# Mutating a minibinder against nitrogen regulatory protein P-II

The target is nitrogen regulatory protein P-II from the Terrabacteria group.

Target sequence: MKEVMCIIRLNKVNKTKEALAEAGFPSITCRKVLGRGKKSIDKAYAEAYVEAGEIPPSSYGENLSERGRLIPKRFITLVVKDDEVKTVVDAVISVNSTGTPGDGKIFILPVDEVYRVRDGQSGESAI

Starting binder sequence: RIRYNPDDIDIYEEPGSLLIFARSERGRWHLFTIPFVRRGGEIYPLSMTRRPASAVNEKTREIDLN

Backbone model:
């Protein structure tokens, strides 16, 4: 199983939800995020953290709180079977691609197990 | 030690967490999640977790699943 994570424009959310539902994926999450990292300082701090593999205690406070330009985005996620990833990716790109910067990004992450809270069932039947 | 390409670091903020998508110099993506508390306009990071990730090329629709 995979988690498909889509970062897209605000004005594309409804069409993206509709396309995903039409493709057979009506169960998604959508949440607000702010794009950071246009400034080199934000990226330098992020690079130091990820390369260290931990947050140093001396970094508490203002390290990643840099006040720069923040761009509102939407974060759509869903969990699918491995063979469904391409269908989902194609649906999202078809709605969101304009050929200009800022059309969005799609990341795919492995998922080991899924459990349904209602009845405790697991695996592909729980999605 | 994994080294990351500074040109391939994307940072997103949600309430109470930072999300960092970063590509290593060897070409693998990771998602780092950093929960934080905010006090007085400052953030205080609490921890960091790392997950493997693959990026999708939006223009070609190619998927690197490695």
């Amino acid at each position: 199983m995979k988690e498909v994570m889509c970062i897209i424009r605000l004005n594309k959310v409804n069409k993206t939800k509709e396309a995903l539902a039409e493709a057979g994926f009506p169960s998604i999450t959508c949440r607000k995020v702010l794009g950071r990292g246009k400034k080199s300082i934000d990226k330098a701090y992020a690079e130091a953290y990820v390369e260290a593999g931990e947050i140093p205690p001396s970094s508490y406070g203002e390290n990643l709180s840099e006040r720069g330009r923040l761009i509102p985005k939407r974060f759509i996620t869903l969990v699918v079977k491995d063979d469904e990833v391409k269908t989902v990716v194609d649906a999202v790109i078809s709605v969101n691609s304009t050929g200009t910067p800022g059309d969005g990004k799609i990341f795919i992450l492995p998922v080991d197990e899924v459990y349904r809270v209602r009845d405790g069932q697991s695996g592909e039947s729980a999605i | 030690r994994i080294r990351y390409n500074p040109d391939d670091i994307d940072i997103y903020e949600e309430p109470g967490s930072l999300l960092i998508f970063a590509r290593s110099e060897r070409g693998r993506w990771h998602l780092f999640t950093i929960p934080f508390v905010r006090r007085g306009g400052e953030i205080y990071p609490l921890s960091m977790t790392r997950r493997p990730a693959s990026a999708v090329n939006e223009k070609t629709r190619e998927i690197d699943l490695n």

All structures and binding effects described here come from computation, not from measurement.

1. If the binder is mutated by Phe21→Trp, it is predicted to bind the target far less strongly. In the starting design, our first baseline, Phe21 extends from the second strand to rest against the target's Met5, Ile7 and Phe107. With tryptophan, no reliable bound structure emerges. The larger ring may not fit this hydrophobic patch, so Phe21 stays.

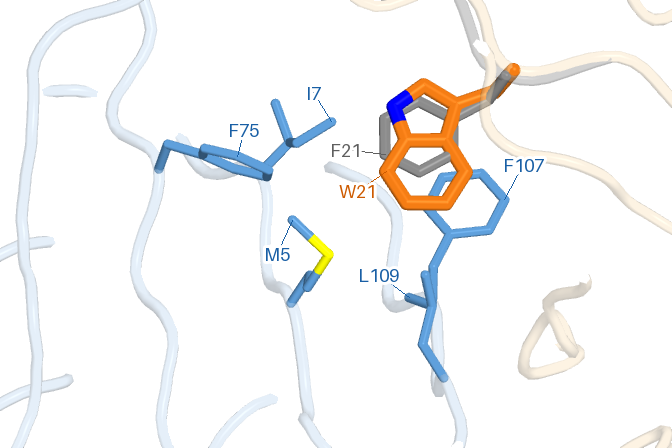
Phe21→Trp near the target's Met5, Ile7 and Phe107, with the old side chain in gray, the new one in orange and target residues in blue. Throughout, dashed lines are the polar contacts of just the one model drawn; the text counts only contacts that most of the models share.

2. Bottom line on Leu31→Arg: poorer predicted binding. Leu31, in the binder's third strand, lies against the target's Met5 and Leu109. Arginine keeps these contacts and adds a salt bridge to the target's Glu3, but the binder's Arg51 loses both its own bridge to Glu3 and its contact with Leu109. The new charge seems merely to displace an existing partner, and the baseline keeps leucine.

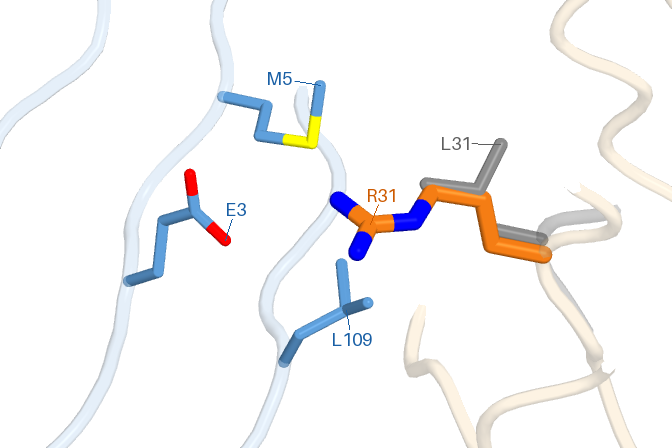
Leu31→Arg beside the target's Glu3, Met5 and Leu109.

3. Under Phe21→Ser, the binder's computed affinity moves sharply downward. As with tryptophan, the complex cannot be modelled with confidence. A small, polar serine would leave the target's Met5, Ile7 and Phe107 poorly covered. Since a larger and a smaller side chain both fare badly, this site probably needs something close to phenylalanine in size and shape, and Phe21 is retained.

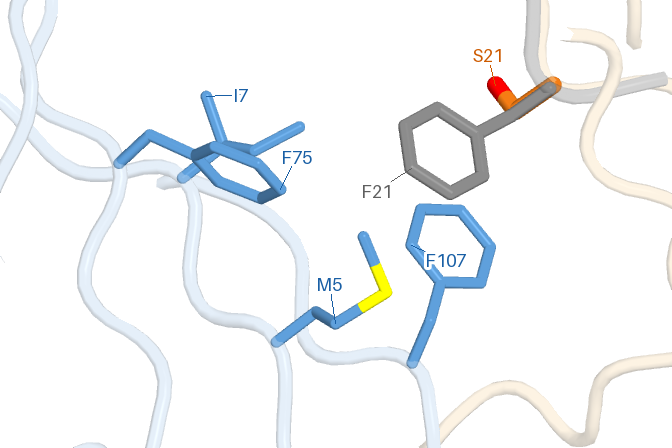
Phe21→Ser with the target's Met5, Ile7, Phe75 and Phe107.

4. With Ile43→Leu, the binder is expected to bind about as strongly as before. Ile43, in the fourth strand, makes a backbone hydrogen bond with the target's Gly61 and touches its Leu64 and Ser65. Leucine preserves the hydrogen bond but gives up the packing, which suggests that this packing contributes little. The baseline is unchanged.

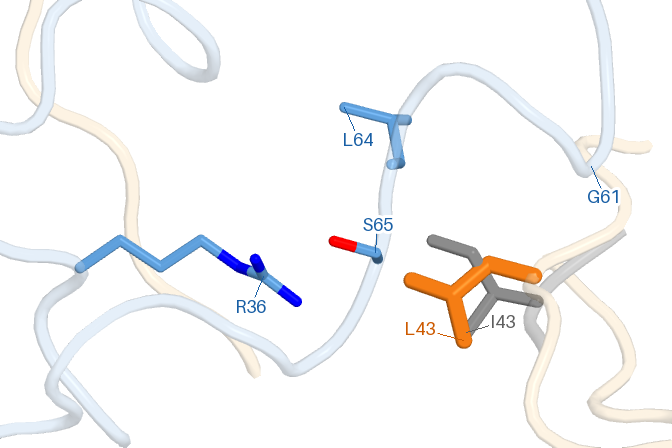
Ile43→Leu near the target's Gly61, Leu64 and Ser65.

5. Bottom line on Pro45→Thr: predicted binding essentially unaffected. In the same binder strand, Pro45 sits against the target's Ile55, whereas threonine leans on its Tyr49. The binder's Ile43 gains contact with the target's Gly61, while the binder's Met48 moves off Glu54 and Ile55 and its Leu65 off Ile108. This region seems able to rearrange at little cost. The mutation is not adopted.

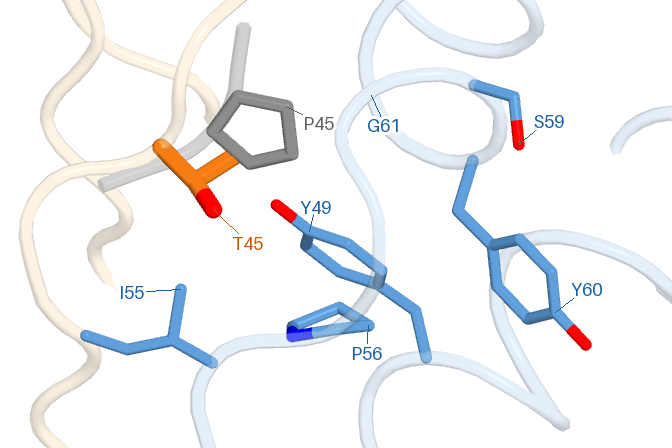
Pro45→Thr with the target's Tyr49 and Ile55.

6. Under Glu58→Ile, the modelled affinity moves upward. Glu58, in the binder loop after the fifth strand, offers only a hydrogen bond to the backbone of the target's Lys105. Isoleucine nestles among the target's Asn96, Ser97, Asp103, Gly104, Lys105 and Ile106, with backbone hydrogen bonds to Ser97 and Gly104. The binder's neighboring Lys59 now reaches the target's Gly99 and Thr100. Elsewhere, the binder's Asp10 gains a salt bridge to the target's Lys38 and its Arg61 loses one to Asp90. A branched hydrophobic side chain probably settles into this recess more readily than a charged one, seating the loop. This variant becomes the baseline.

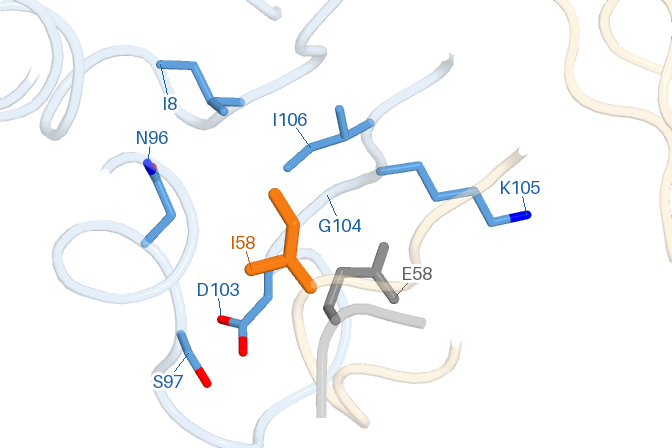
Glu58→Ile among the target's Asn96, Ser97, Asp103, Gly104, Lys105 and Ile106.

7. If Phe32→Lys is introduced, the binder is predicted to hold the target about as tightly as the baseline does. Phe32, in the third strand, covers Val50 on a target helix. Lysine still lies against Val50 and adds a hydrogen bond to its backbone, while several contacts near the binder's N-terminus shift. The lysine's hydrocarbon stem can apparently stand in for the ring, but with no gain, Phe32 remains.

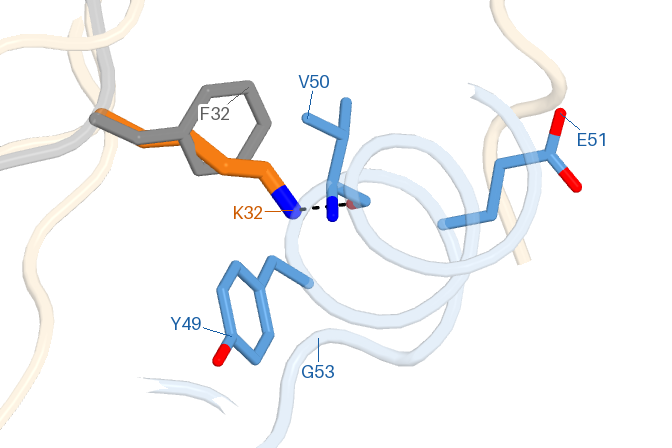
Phe32→Lys beside the target's Tyr49, Val50 and Glu51.

8. Bottom line on Val56→Gln: weaker binding in the prediction. Val56, in the binder's fifth strand, pairs with the backbone of the target's Ile106 and rests its side chain on Val89. Glutamine maintains the pairing but touches the target's Ile93 instead, and the binder's Phe21 loses contact with Ile7. A longer, polar side chain is likely a poor match for these hydrophobic surroundings. The baseline keeps valine.

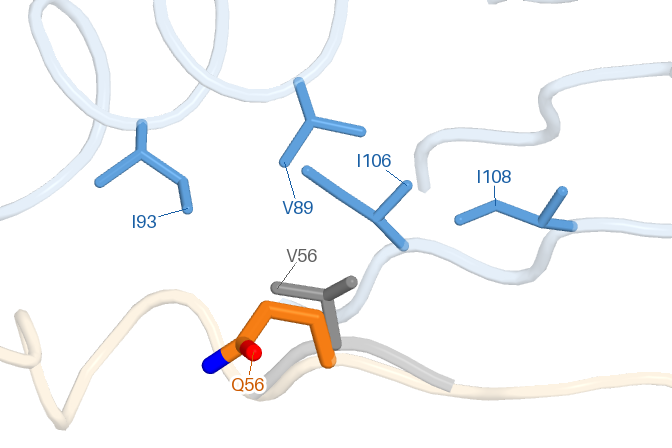
Val56→Gln with the target's Val89, Ile93, Ile106 and Ile108.

9. Under Lys59→Ala, the binder's predicted affinity rises. Lys59 lies against the target loop residues Gly99, Thr100 and Asp103, and alanine touches the same ones. Farther away, the binder's Tyr12 gains contact with the target's Phe75 and its Leu31 loses contact with Met5. These changes do not clearly explain the gain, though a methyl group may provide the useful contact without the cost of confining a long, charged chain. The new baseline carries both Ile58 and Ala59.

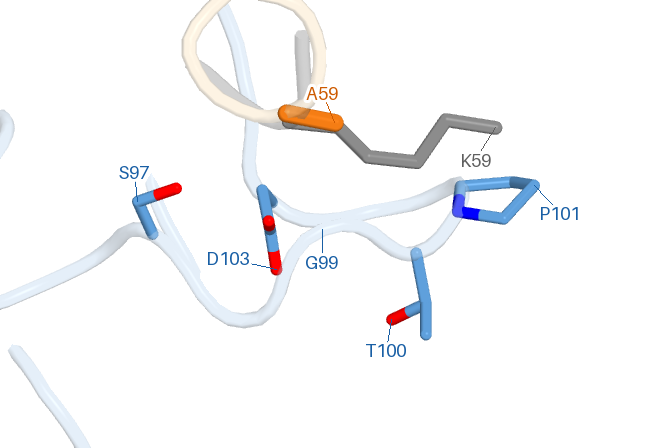
Lys59→Ala against the target's Gly99, Thr100 and Asp103.

10. If the binder is mutated by Ile58→Leu, it is expected to bind roughly as well. Leucine retains the backbone hydrogen bonds to the target's Ser97 and Gly104 and the packing along Asp103 to Ile106. It trades contact with the target's Asn96 and Ser97 for Val92 and Ile93. The recess appears to accept either aliphatic shape, and isoleucine stays in the baseline.

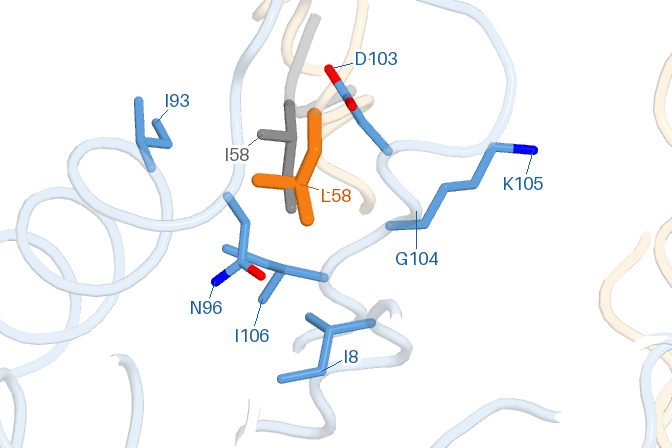
Ile58→Leu among the target's Ile93, Asn96, Asp103, Gly104, Lys105 and Ile106.

11. Bottom line on Ile58→His: poorer computed binding. Histidine touches only the target's Asp103 and lacks the backbone hydrogen bonds seen with isoleucine and leucine. The binder's Ala59 also comes away from the target's Gly99 and Asp103. Together with the original glutamate, this suggests that polar side chains here do not seat the loop as branched aliphatic ones do. Ile58 is kept.

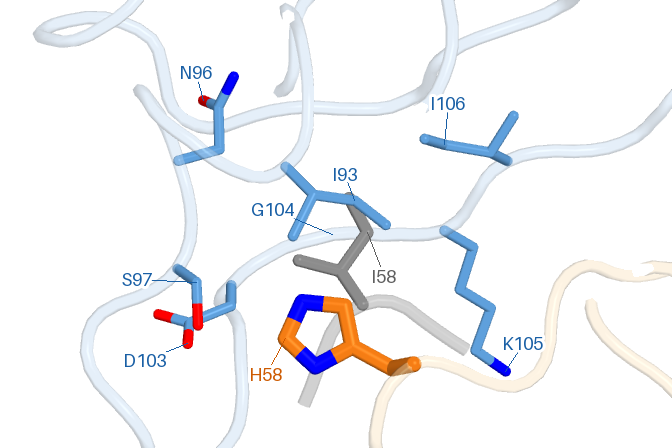
Ile58→His near the target's Asn96, Ser97, Asp103 and Gly104.

12. Under Ser54→Glu, the expected affinity drops. Ser54, in the binder's fifth strand, forms a backbone hydrogen bond with the target's Ile108, and glutamate does the same. The contacts therefore do not account for the loss. A larger, charged group may be unwelcome beside this strand pairing, but that is conjecture. Serine remains.

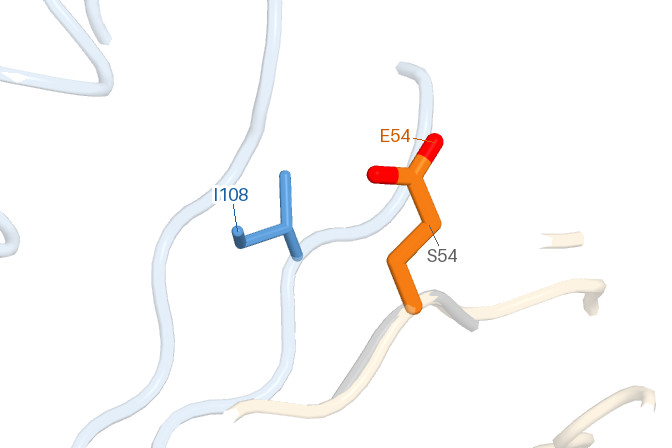
Ser54→Glu next to the target's Ile108.

13. With Asn57→Asp, the binder is predicted to bind much less strongly. Asn57, in the same strand, only grazes the target's Gly104 and Lys105, yet the variant yields no dependable model of the complex. Such light contact does not explain so large an effect. One possibility is that a negative charge disturbs the stretch between the binder's Val56 and Ile58, both of which bond to the target's backbone. The baseline retains Asn57.

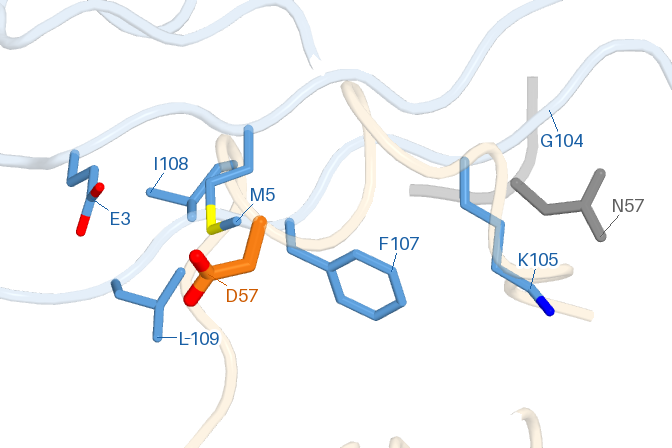
Asn57→Asp, laid onto the baseline's pose, near the target's Gly104, Lys105 and Phe107.

14. Bottom line on Ile43→Leu, now made in the baseline with Ile58 and Ala59: predicted binding about the same. Here the binder's Ile43 rests only on the target's Ser65, and leucine merely brushes Arg36, Gly61 and Leu64. As before, the packing at this position seems to matter little, and the mutation is not carried forward.

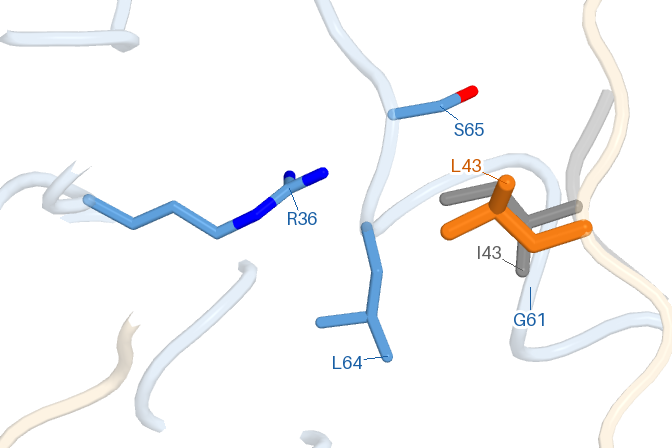
Ile43→Leu with the target's Arg36, Gly61, Leu64 and Ser65.

15. Under Pro45→Leu, the modelled affinity hardly moves. Leucine preserves the proline's contact with the target's Ile55 and extends to its Tyr49. Proline, threonine and leucine thus perform alike, which suggests a permissive site where added contact brings little benefit. Pro45 stays.

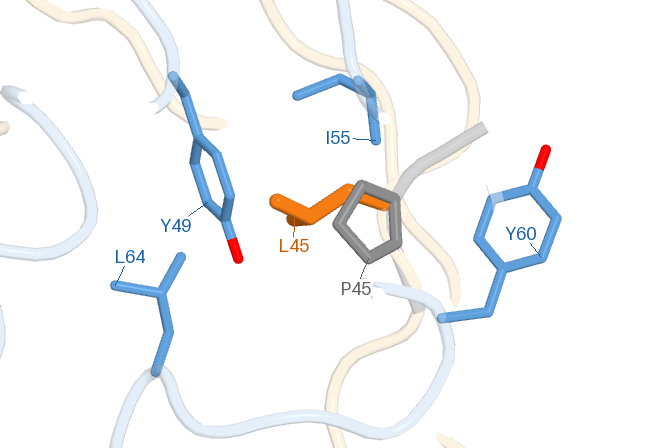
Pro45→Leu beside the target's Tyr49 and Ile55.

16. If Arg3→Gln is introduced, the binder is predicted to bind about as strongly as the baseline. Arg3, in the N-terminal loop, makes only glancing contact with the target's Glu51, as does glutamine. Arginine forms no salt bridge there, so removing its charge probably costs little. The baseline is unchanged.

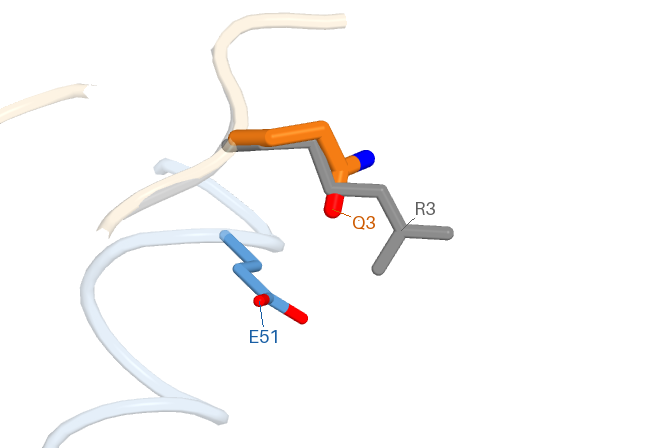
Arg3→Gln near the target's Glu51.

The best design overall carries Glu58→Ile and Lys59→Ala. It is predicted to bind far better than the starting design, and its interface is modelled with confidence.

Final binder sequence: RIRYNPDDIDIYEEPGSLLIFARSERGRWHLFTIPFVRRGGEIYPLSMTRRPASAVNIATREIDLN

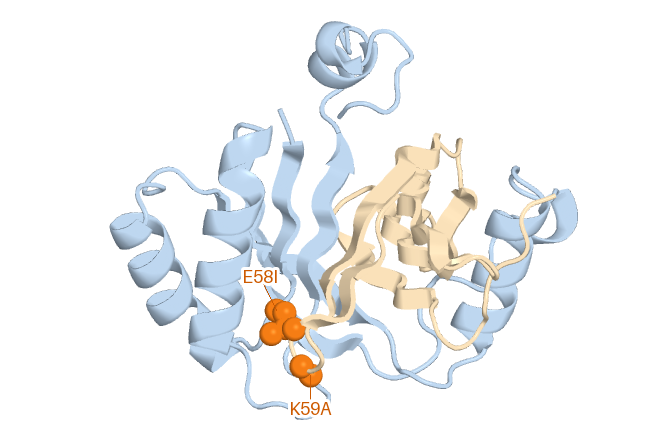
The final complex, with the target in pale blue, the binder in pale orange and the side chains that differ from the start as orange spheres.

For this target, the predictions favor a binder that pairs with exposed backbone and covers the hydrophobic surface alongside. Binder residues Ile11 and Glu13 bond to the backbone of the target's Arg36 and Leu34, while Ser54, Val56 and Ile58 bond to that of Ile108, Ile106 and Gly104. The binder's Asp10, Glu13, Glu14 and Arg51 add salt bridges to the target's Lys105, Arg36, Arg31 and Glu3, respectively, though these binder positions were not mutated.

Among the binder positions tested, the predictions favor phenylalanine at 21, over the target's Met5 and Phe107, leucine at 31, against Leu109, and valine at 56, against Val89. The gains come from the loop facing target residues 96 to 106, where isoleucine or leucine suits position 58 and a small alanine suits position 59. Binder positions 3, 32, 43 and 45 tolerate the replacements tried without benefiting from them.

The predictions argue against a much larger or smaller side chain at binder position 21, polar residues at 56 or 58, acidic residues at 54 or 57, and an arginine at 31 that competes for a salt bridge the binder already has.